Designing a minibinder against a bacterial 4a-hydroxytetrahydrobiopterin dehydratase

A phenylalanine on a β-strand, its ring within reach of several binder side chains, is the landmark of this site on bacterial 4a-hydroxytetrahydrobiopterin dehydratase. Beside it runs a helix with a largely nonpolar face. Every structure and outcome here comes from computer prediction, and none from a laboratory measurement.

Target: MEDKTPLNEEEVAQALRTLPGWRVEGKELCKDYRFENFQQINRFLPRLAATIVEQNHHPDFVFAPGEKRLSIRTTTHSTGGLTQADLDLARALEREARS

Starting binder: DEIEIKLEIDPSASAKLKKKIIALFIKDLAKSLKKMIENDGDEDDIMDFAKALKNAIKKIEKKFGVKIKLKLEKDDDDFLDKLKKFFEKN

Structure prediction before any mutation:
Amino acid sequence: MEDKTPLNEEEVAQALRTLPGWRVEGKELCKDYRFENFQQINRFLPRLAATIVEQNHHPDFVFAPGEKRLSIRTTTHSTGGLTQADLDLARALEREARS
Amino acid sequence: DEIEIKLEIDPSASAKLKKKIIALFIKDLAKSLKKMIENDGDEDDIMDFAKALKNAIKKIEKKFGVKIKLKLEKDDDDFLDKLKKFFEKN
């Protein structure tokens, strides 16, 4: 079980300093993305899909298209907590959201 | 009338894990579309989301070399028929 060690609170807190809008809720790392229009959504959705596949780590998400909102939660289910995989996913998503 | 959205992805032994992740992602987006329809969402917003979903599918097909088909079942409604035909186009 390589690199599936849960992160401690200090490690998570430090990572959150560089992940704007991300927060911890229970054992999940969460963010709500809000979009101004469907053109932004159209650009982001394929990038989200590609990121999930490339990171080999699938978040839980709820997409409310009428509100133009995407709520993302990630955790490492096999450990019941957060791992580096969750942080790497969040960082990759932030890179795609800015481009 | 109830609406059913079916997801079909071509099988390939060499890409089973990636196809599973793609299927989960597309299934979640299809669920969001279904909820908009079931909640009598604005038809223009539903069509805009359908366009975004179809574009995401095309980009995923190209990037990962897969074929994805999203089918809308049971449409006694003019708008639902329009939406079904939209997903049937390439």

That phenylalanine is the target's F61. The 90-residue binder meets the site with two helices. Helix 1, carrying I21, F25, L29 and S32, covers the target's I52, V53, F61 and F63. Helix 2, carrying D48 through F64, follows the target surface from F38 to E54. Each round mutates the running best, initially the starting binder, and is compared with it.

Round 1. Together, D48Y, F49Y and N55Q in helix 2 are expected to reduce affinity. Beforehand, the binder's D48 touches target F38, its F49 rests against target F63 and P65, and its N55 hydrogen-bonds to target N42. The variant cannot be placed reliably on the target, so its contacts are unknown. The added bulk may be hard to accommodate, but no single mutation can be blamed, and all are dropped.

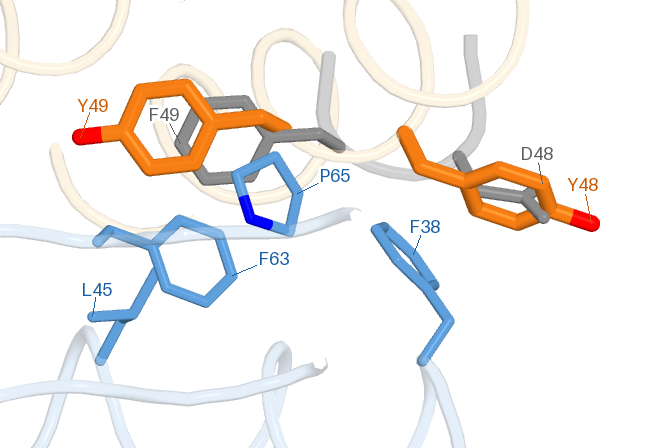
Binder mutations F49Y and D48Y near target F38, L45, F63 and P65, with old side chains gray, new ones orange and target residues blue. Only one of the repeated predictions is pictured each time, with dashes for its possible hydrogen bonds; the text follows the consensus of the predictions, so the two can differ.

Round 2. M36Y in helix 1, with A56T and I60L in helix 2, is expected to enhance affinity greatly. The binder's Y36 extends the methionine's contact with target P65 to G66, its T56 stays against target P46, and its L60 reaches target A50 as well as A49. Binder K59 and F64 gain target A50 and E54 respectively, while binder N55 loses some contact with target N42. A closer fit over these compact target residues is a plausible cause, though the credit belongs to the set. This variant becomes the running best.

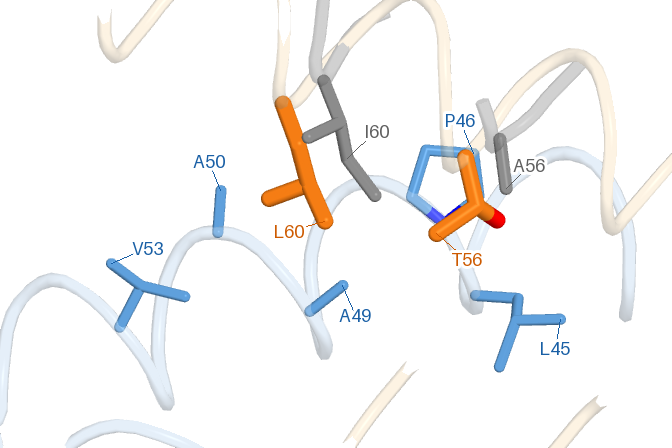
Binder mutations A56T and I60L beside target L45, P46, A49, A50 and V53.

Round 3. A52H in helix 2 is expected to reduce affinity. The binder's alanine only grazes target I41, N42 and L45. Histidine finds no lasting partner, and the binder docks differently. Light contact need not mean spare room: the ring probably does not fit where the methyl group does. Alanine stays.

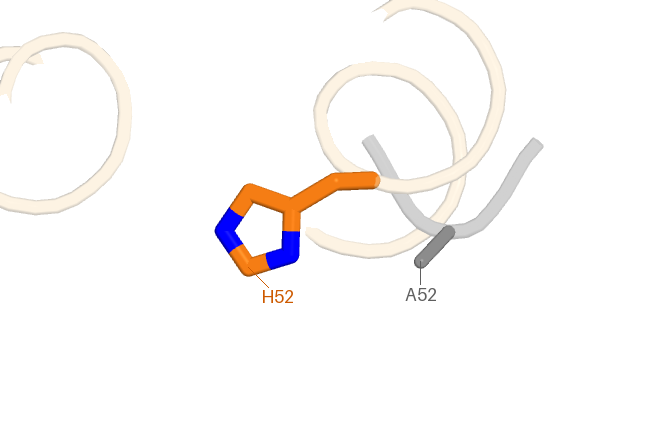
Binder mutation A52H, with the old binder overlaid on the new pose and no target residue near enough to draw.

Round 4. With F64M in helix 2, a large reduction in affinity is expected. The binder's phenylalanine spans target A50, V53 and E54, whereas methionine reaches only V53. Binder K59 and L60 also lose target A50. The broad, rigid ring seems to seat this end of the helix in a way that a flexible chain cannot, and it is retained.

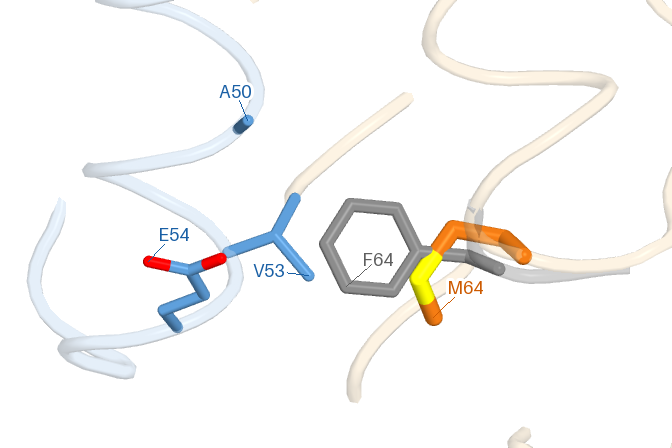
Binder mutation F64M next to target A50, V53 and E54.

Round 5. K59A in helix 2 is expected to leave affinity about the same. The binder's lysine lies along target P46 and A50, while alanine just brushes P46. Since trimming the side chain costs so little, these contacts probably contribute little. The running best keeps its lysine.

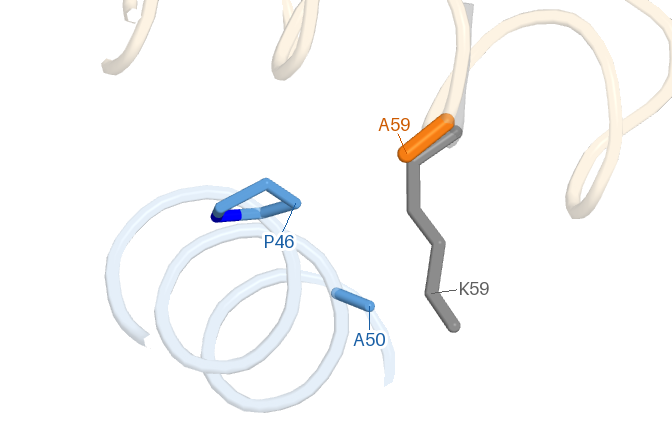
Binder mutation K59A by target P46 and A50.

Round 6. Affinity is expected to fall with F49L in helix 2. Leucine meets the same target residues as phenylalanine, namely F38, F63 and P65, and binder L29 even gains target F63. The contacts therefore do not explain the loss. An aromatic ring may simply fill the space among the target's rings better, and F49 remains.

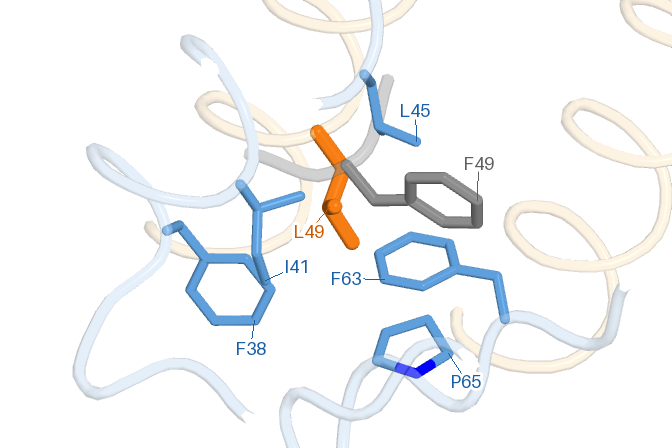
Binder mutation F49L among target F38, I41, L45, F63 and P65.

Round 7. The combination of K6E in strand 1, L17D in helix 1 and T56A in helix 2 is expected to reduce affinity. Binder position 6 has no persistent target contact with either side chain. The binder's L17 leans on target N56, which aspartate hardly reaches, and alanine at binder position 56 only skims target L45 and P46, where threonine sits against P46. Binder K59 and L60 lose target A50. Thinner packing could explain the result, but the effects cannot be separated, and none of the mutations is kept.

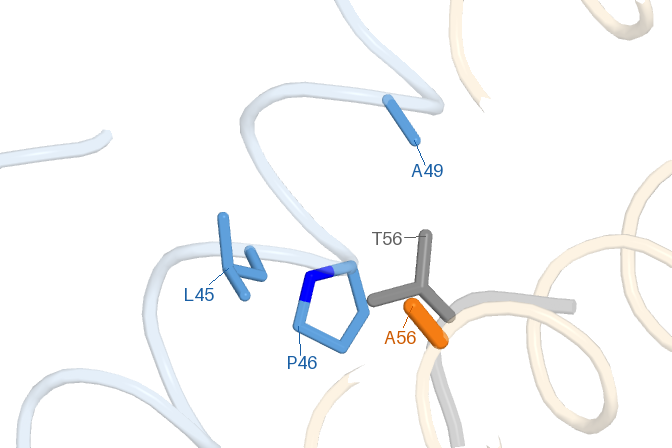
Binder mutation T56A near target L45, P46 and A49.

Round 8. F25Y and L29M in helix 1, made with K63R in helix 2, are expected to lower affinity. The binder's Y25 keeps the phenylalanine's contacts with target L48, A49, I52 and F61 and adds a hydrogen bond to the backbone of target L45. Its M29 still touches target L45 and F61, and its R63 preserves the salt bridge to target E54, with less packing there. Elsewhere, binder S32, Y36 and K59 lose packing against target F63, G66 and A50 respectively. An added hydrogen bond may not repay a looser overall fit, and the set is discarded.

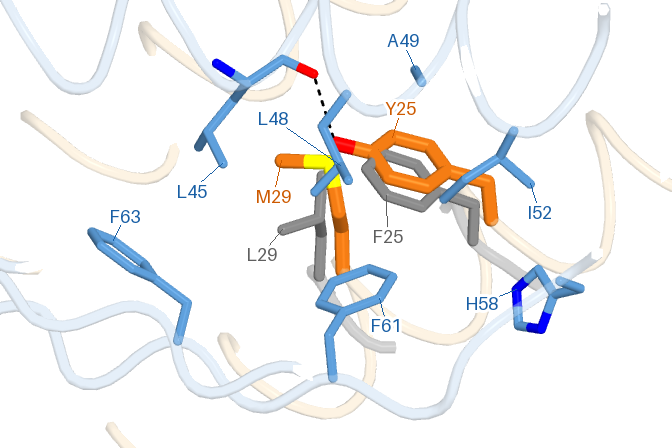
Binder mutations F25Y and L29M with target L45, L48, A49, I52, F61 and F63.

Round 9. L29F in helix 1 is expected to reduce affinity sharply. The binder's leucine sits against target L45 and F61. Phenylalanine keeps L45 but trades F61 for F63 as the binder shifts to another pose. The site appears to suit a nonpolar side chain only up to a certain width, so leucine stays.

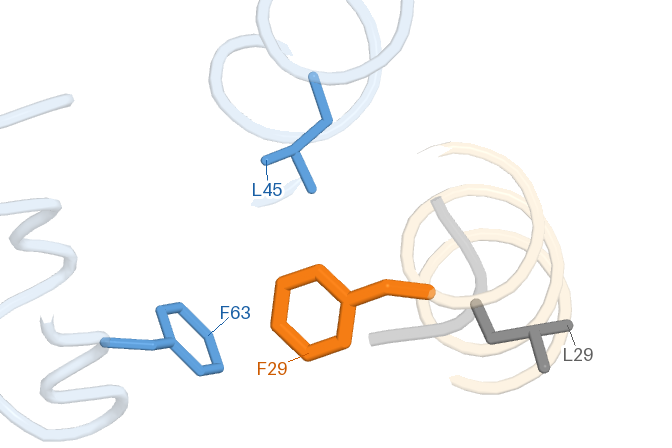
Binder mutation L29F near target L45 and F63, with the old binder overlaid on the new pose.

Round 10. For F25Y, D28E and S32I, all in helix 1, the expectation is a large reduction in affinity. The binder repositions, and its residue 25 goes from covering target L48, A49, I52 and F61 to scarcely meeting F61. Binder E28 loses the aspartate's contact with target F61. Binder I32 touches target F63 but lacks the serine's hydrogen bond to that residue's backbone. Y25 held its place in round 8, so tyrosine alone is unlikely to account for the move. The running best is unchanged.

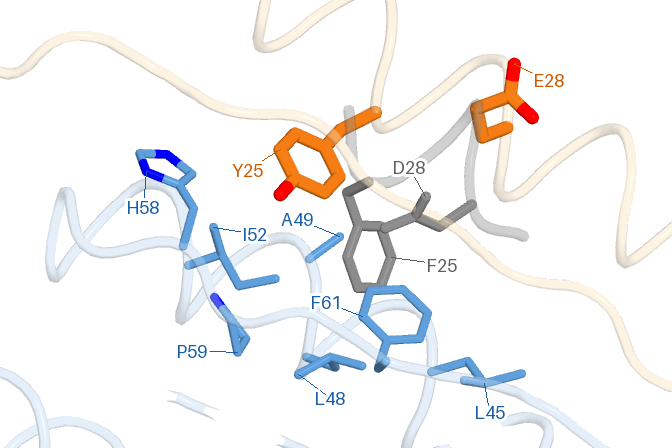
Binder mutations F25Y and D28E with target L45, L48, A49, I52, H58 and F61.

Round 11. I21W in helix 1 is expected to reduce affinity. The binder's isoleucine nestles against target I52, V53 and N56. Tryptophan gives up I52, reaches target H58 and hydrogen-bonds to N56, while binder N55 gains a bond to the backbone of target N42. However, binder I22 loses target V53, and binder K59 and L60 lose target A50. The large ring probably disrupts more nonpolar packing than the new bonds make up for, and isoleucine is retained.

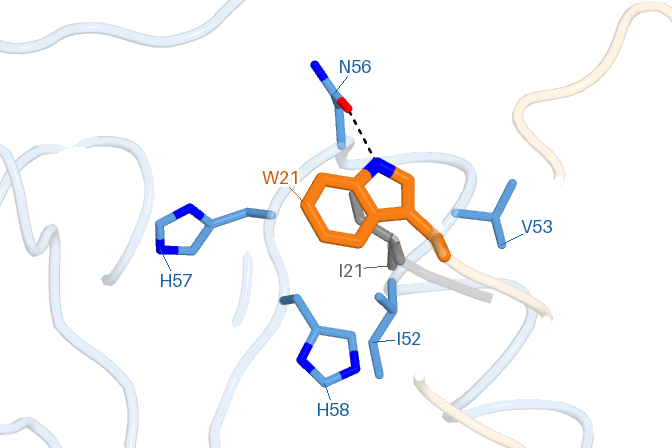
Binder mutation I21W beside target I52, V53, N56, H57 and H58.

Round 12. S32Q in helix 1 is expected to enhance affinity. The binder's serine touches target F63 and hydrogen-bonds to its backbone, whereas glutamine bonds to the backbone of both F61 and F63. Its longer side chain ends in an amide that can donate and accept hydrogen bonds, which likely suits the exposed edge of a strand. Binder D45 gains target P65 and binder N55 bonds to the backbone of target N42, although binder L24, Y36 and K59 lose target H58, G66 and A50 respectively. The variant is the new running best.

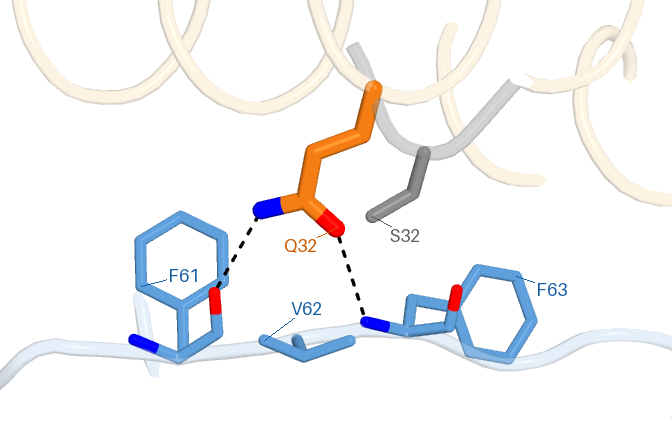
Binder mutation S32Q alongside target F61, V62 and F63.

Round 13. L29F, now made alongside Q32, is expected to reduce affinity greatly. In the running best, the binder's leucine makes only glancing contact with target L45, F61 and F63. With phenylalanine, no dependable arrangement of the complex emerges. As in round 9, crowding is the likely reason, and leucine is kept.

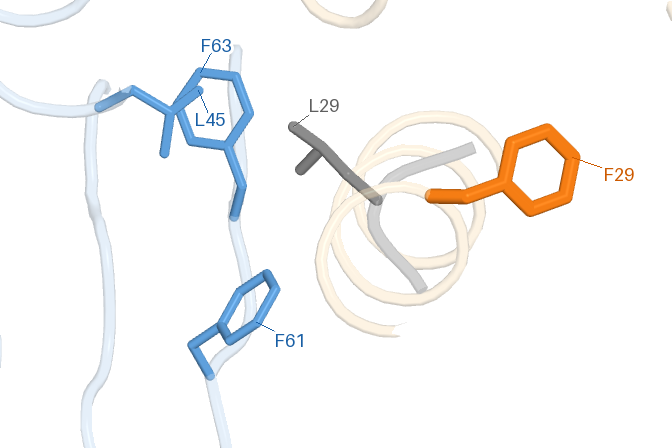
Binder mutation L29F near target L45, F61 and F63, with the variant overlaid on the earlier design's pose.

Round 14. A drop in affinity is expected from T56K in helix 2. The binder's threonine rests on target P46, but lysine has no consistent target contact and the binder settles in a different orientation. A long, charged side chain seems ill suited to this close approach to proline. Threonine stays.

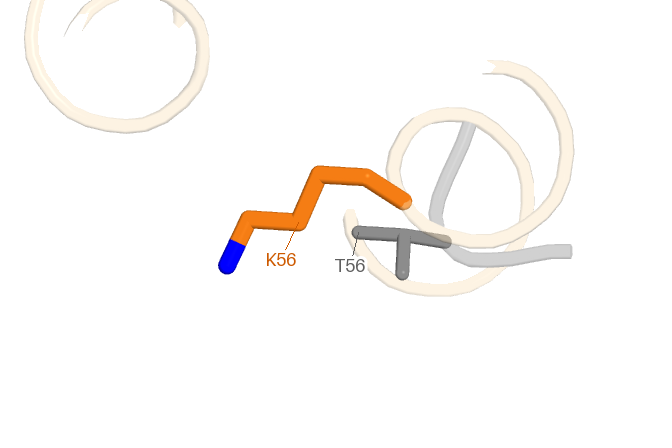
Binder mutation T56K, with the old binder overlaid on the new pose and no target residue close enough to show.

Round 15. With K59Y in helix 2, little change in affinity is expected. Tyrosine keeps the lysine's contact with target P46 and adds target R47, while binder L60 regains target A50. Taken with round 5, this suggests a tolerant position where neither removing nor adding contact matters much. The mutation is not carried forward.

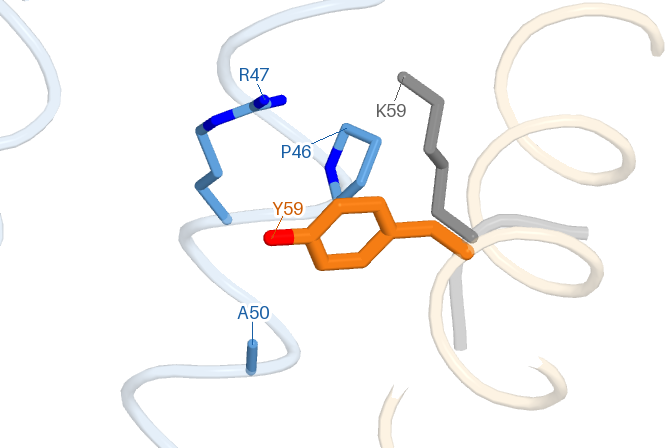
Binder mutation K59Y by target P46, R47 and A50.

Round 16. D48N in helix 2 is expected to have essentially no effect on affinity. Both side chains lie against target F38. They are nearly identical in shape, so the negative charge appears unimportant here. The running best keeps aspartate.

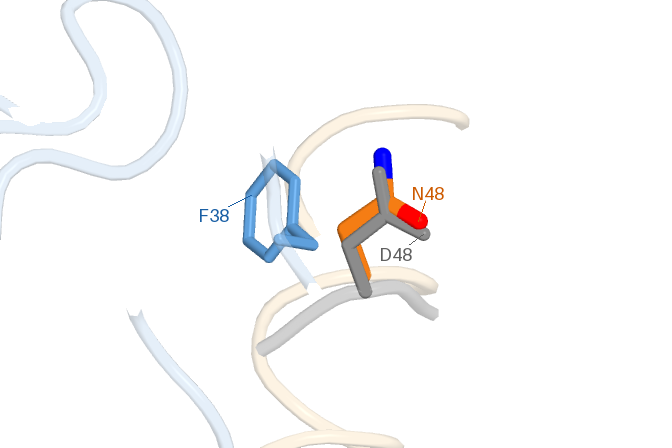
Binder mutation D48N next to target F38.

Round 17. Q32E in helix 1 is expected to reduce affinity markedly. The glutamine's hydrogen bonds to the backbone of target F61 and F63 vanish, glutamate makes no stable target contact, and the binding pose changes. Unlike serine or glutamine, charged glutamate cannot donate a side-chain hydrogen bond, and backbone carbonyl oxygens probably repel it. The same amide-for-acid exchange that hardly matters at binder position 48 thus matters greatly here, and glutamine remains.

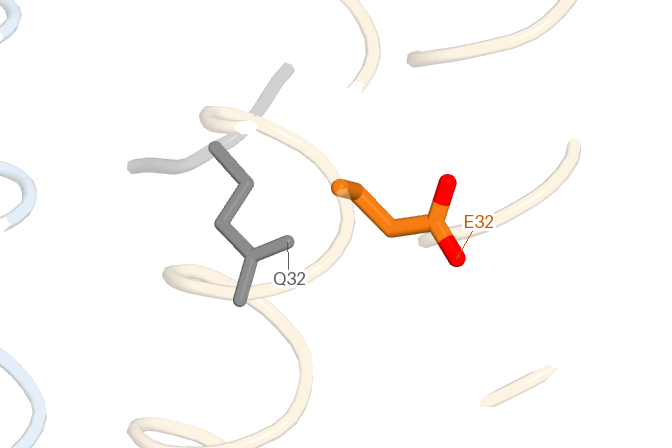
Binder mutation Q32E, with the old binder overlaid on the new pose and no target residue within drawing range.

The best design overall comes from round 12 and carries S32Q, M36Y, A56T and I60L. Its interface is predicted with confidence, and its expected affinity is far higher than that of the starting binder.

Final binder: DEIEIKLEIDPSASAKLKKKIIALFIKDLAKQLKKYIENDGDEDDIMDFAKALKNTIKKLEKKFGVKIKLKLEKDDDDFLDKLKKFFEKN

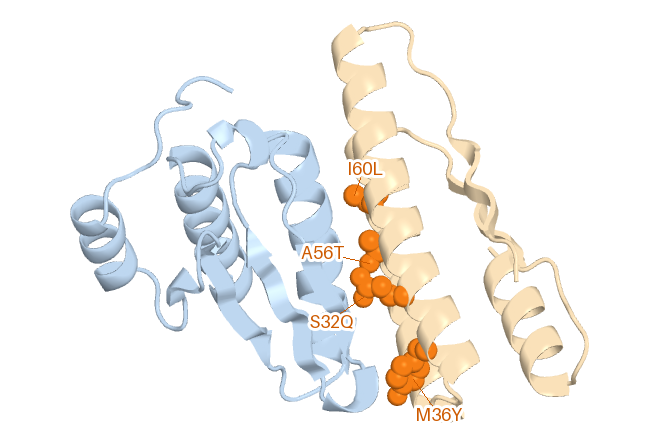
The final complex, with the target pale blue, the binder pale orange and side chains that differ from the start as orange spheres.

For this target, the predictions favor a close nonpolar fit along its helix and hydrogen bonds to its strand. At binder position 32 they prefer glutamine, whose amide engages the backbone of target F61 and F63. They favor phenylalanine at binder position 64, over target A50, V53 and E54, and at binder position 49, against target F63 and P65. Medium aliphatic side chains suit binder positions 21 and 29.

Binder Y36, T56 and L60 are favored as a group, covering target P65, P46 and A49. Binder F25 in the nonpolar patch beside target F61 and binder K63 opposite target E54 also belong to the modelled interface, though neither is tested alone. Binder position 59 tolerates varied side chains, and position 48 accepts aspartate or asparagine.

The predictions argue against large rings at binder positions 21, 29 and 52, lysine at 56, glutamate at 32, and aliphatic replacements for the rings at 49 and 64. They favor extra contacts only when the surrounding fit is preserved.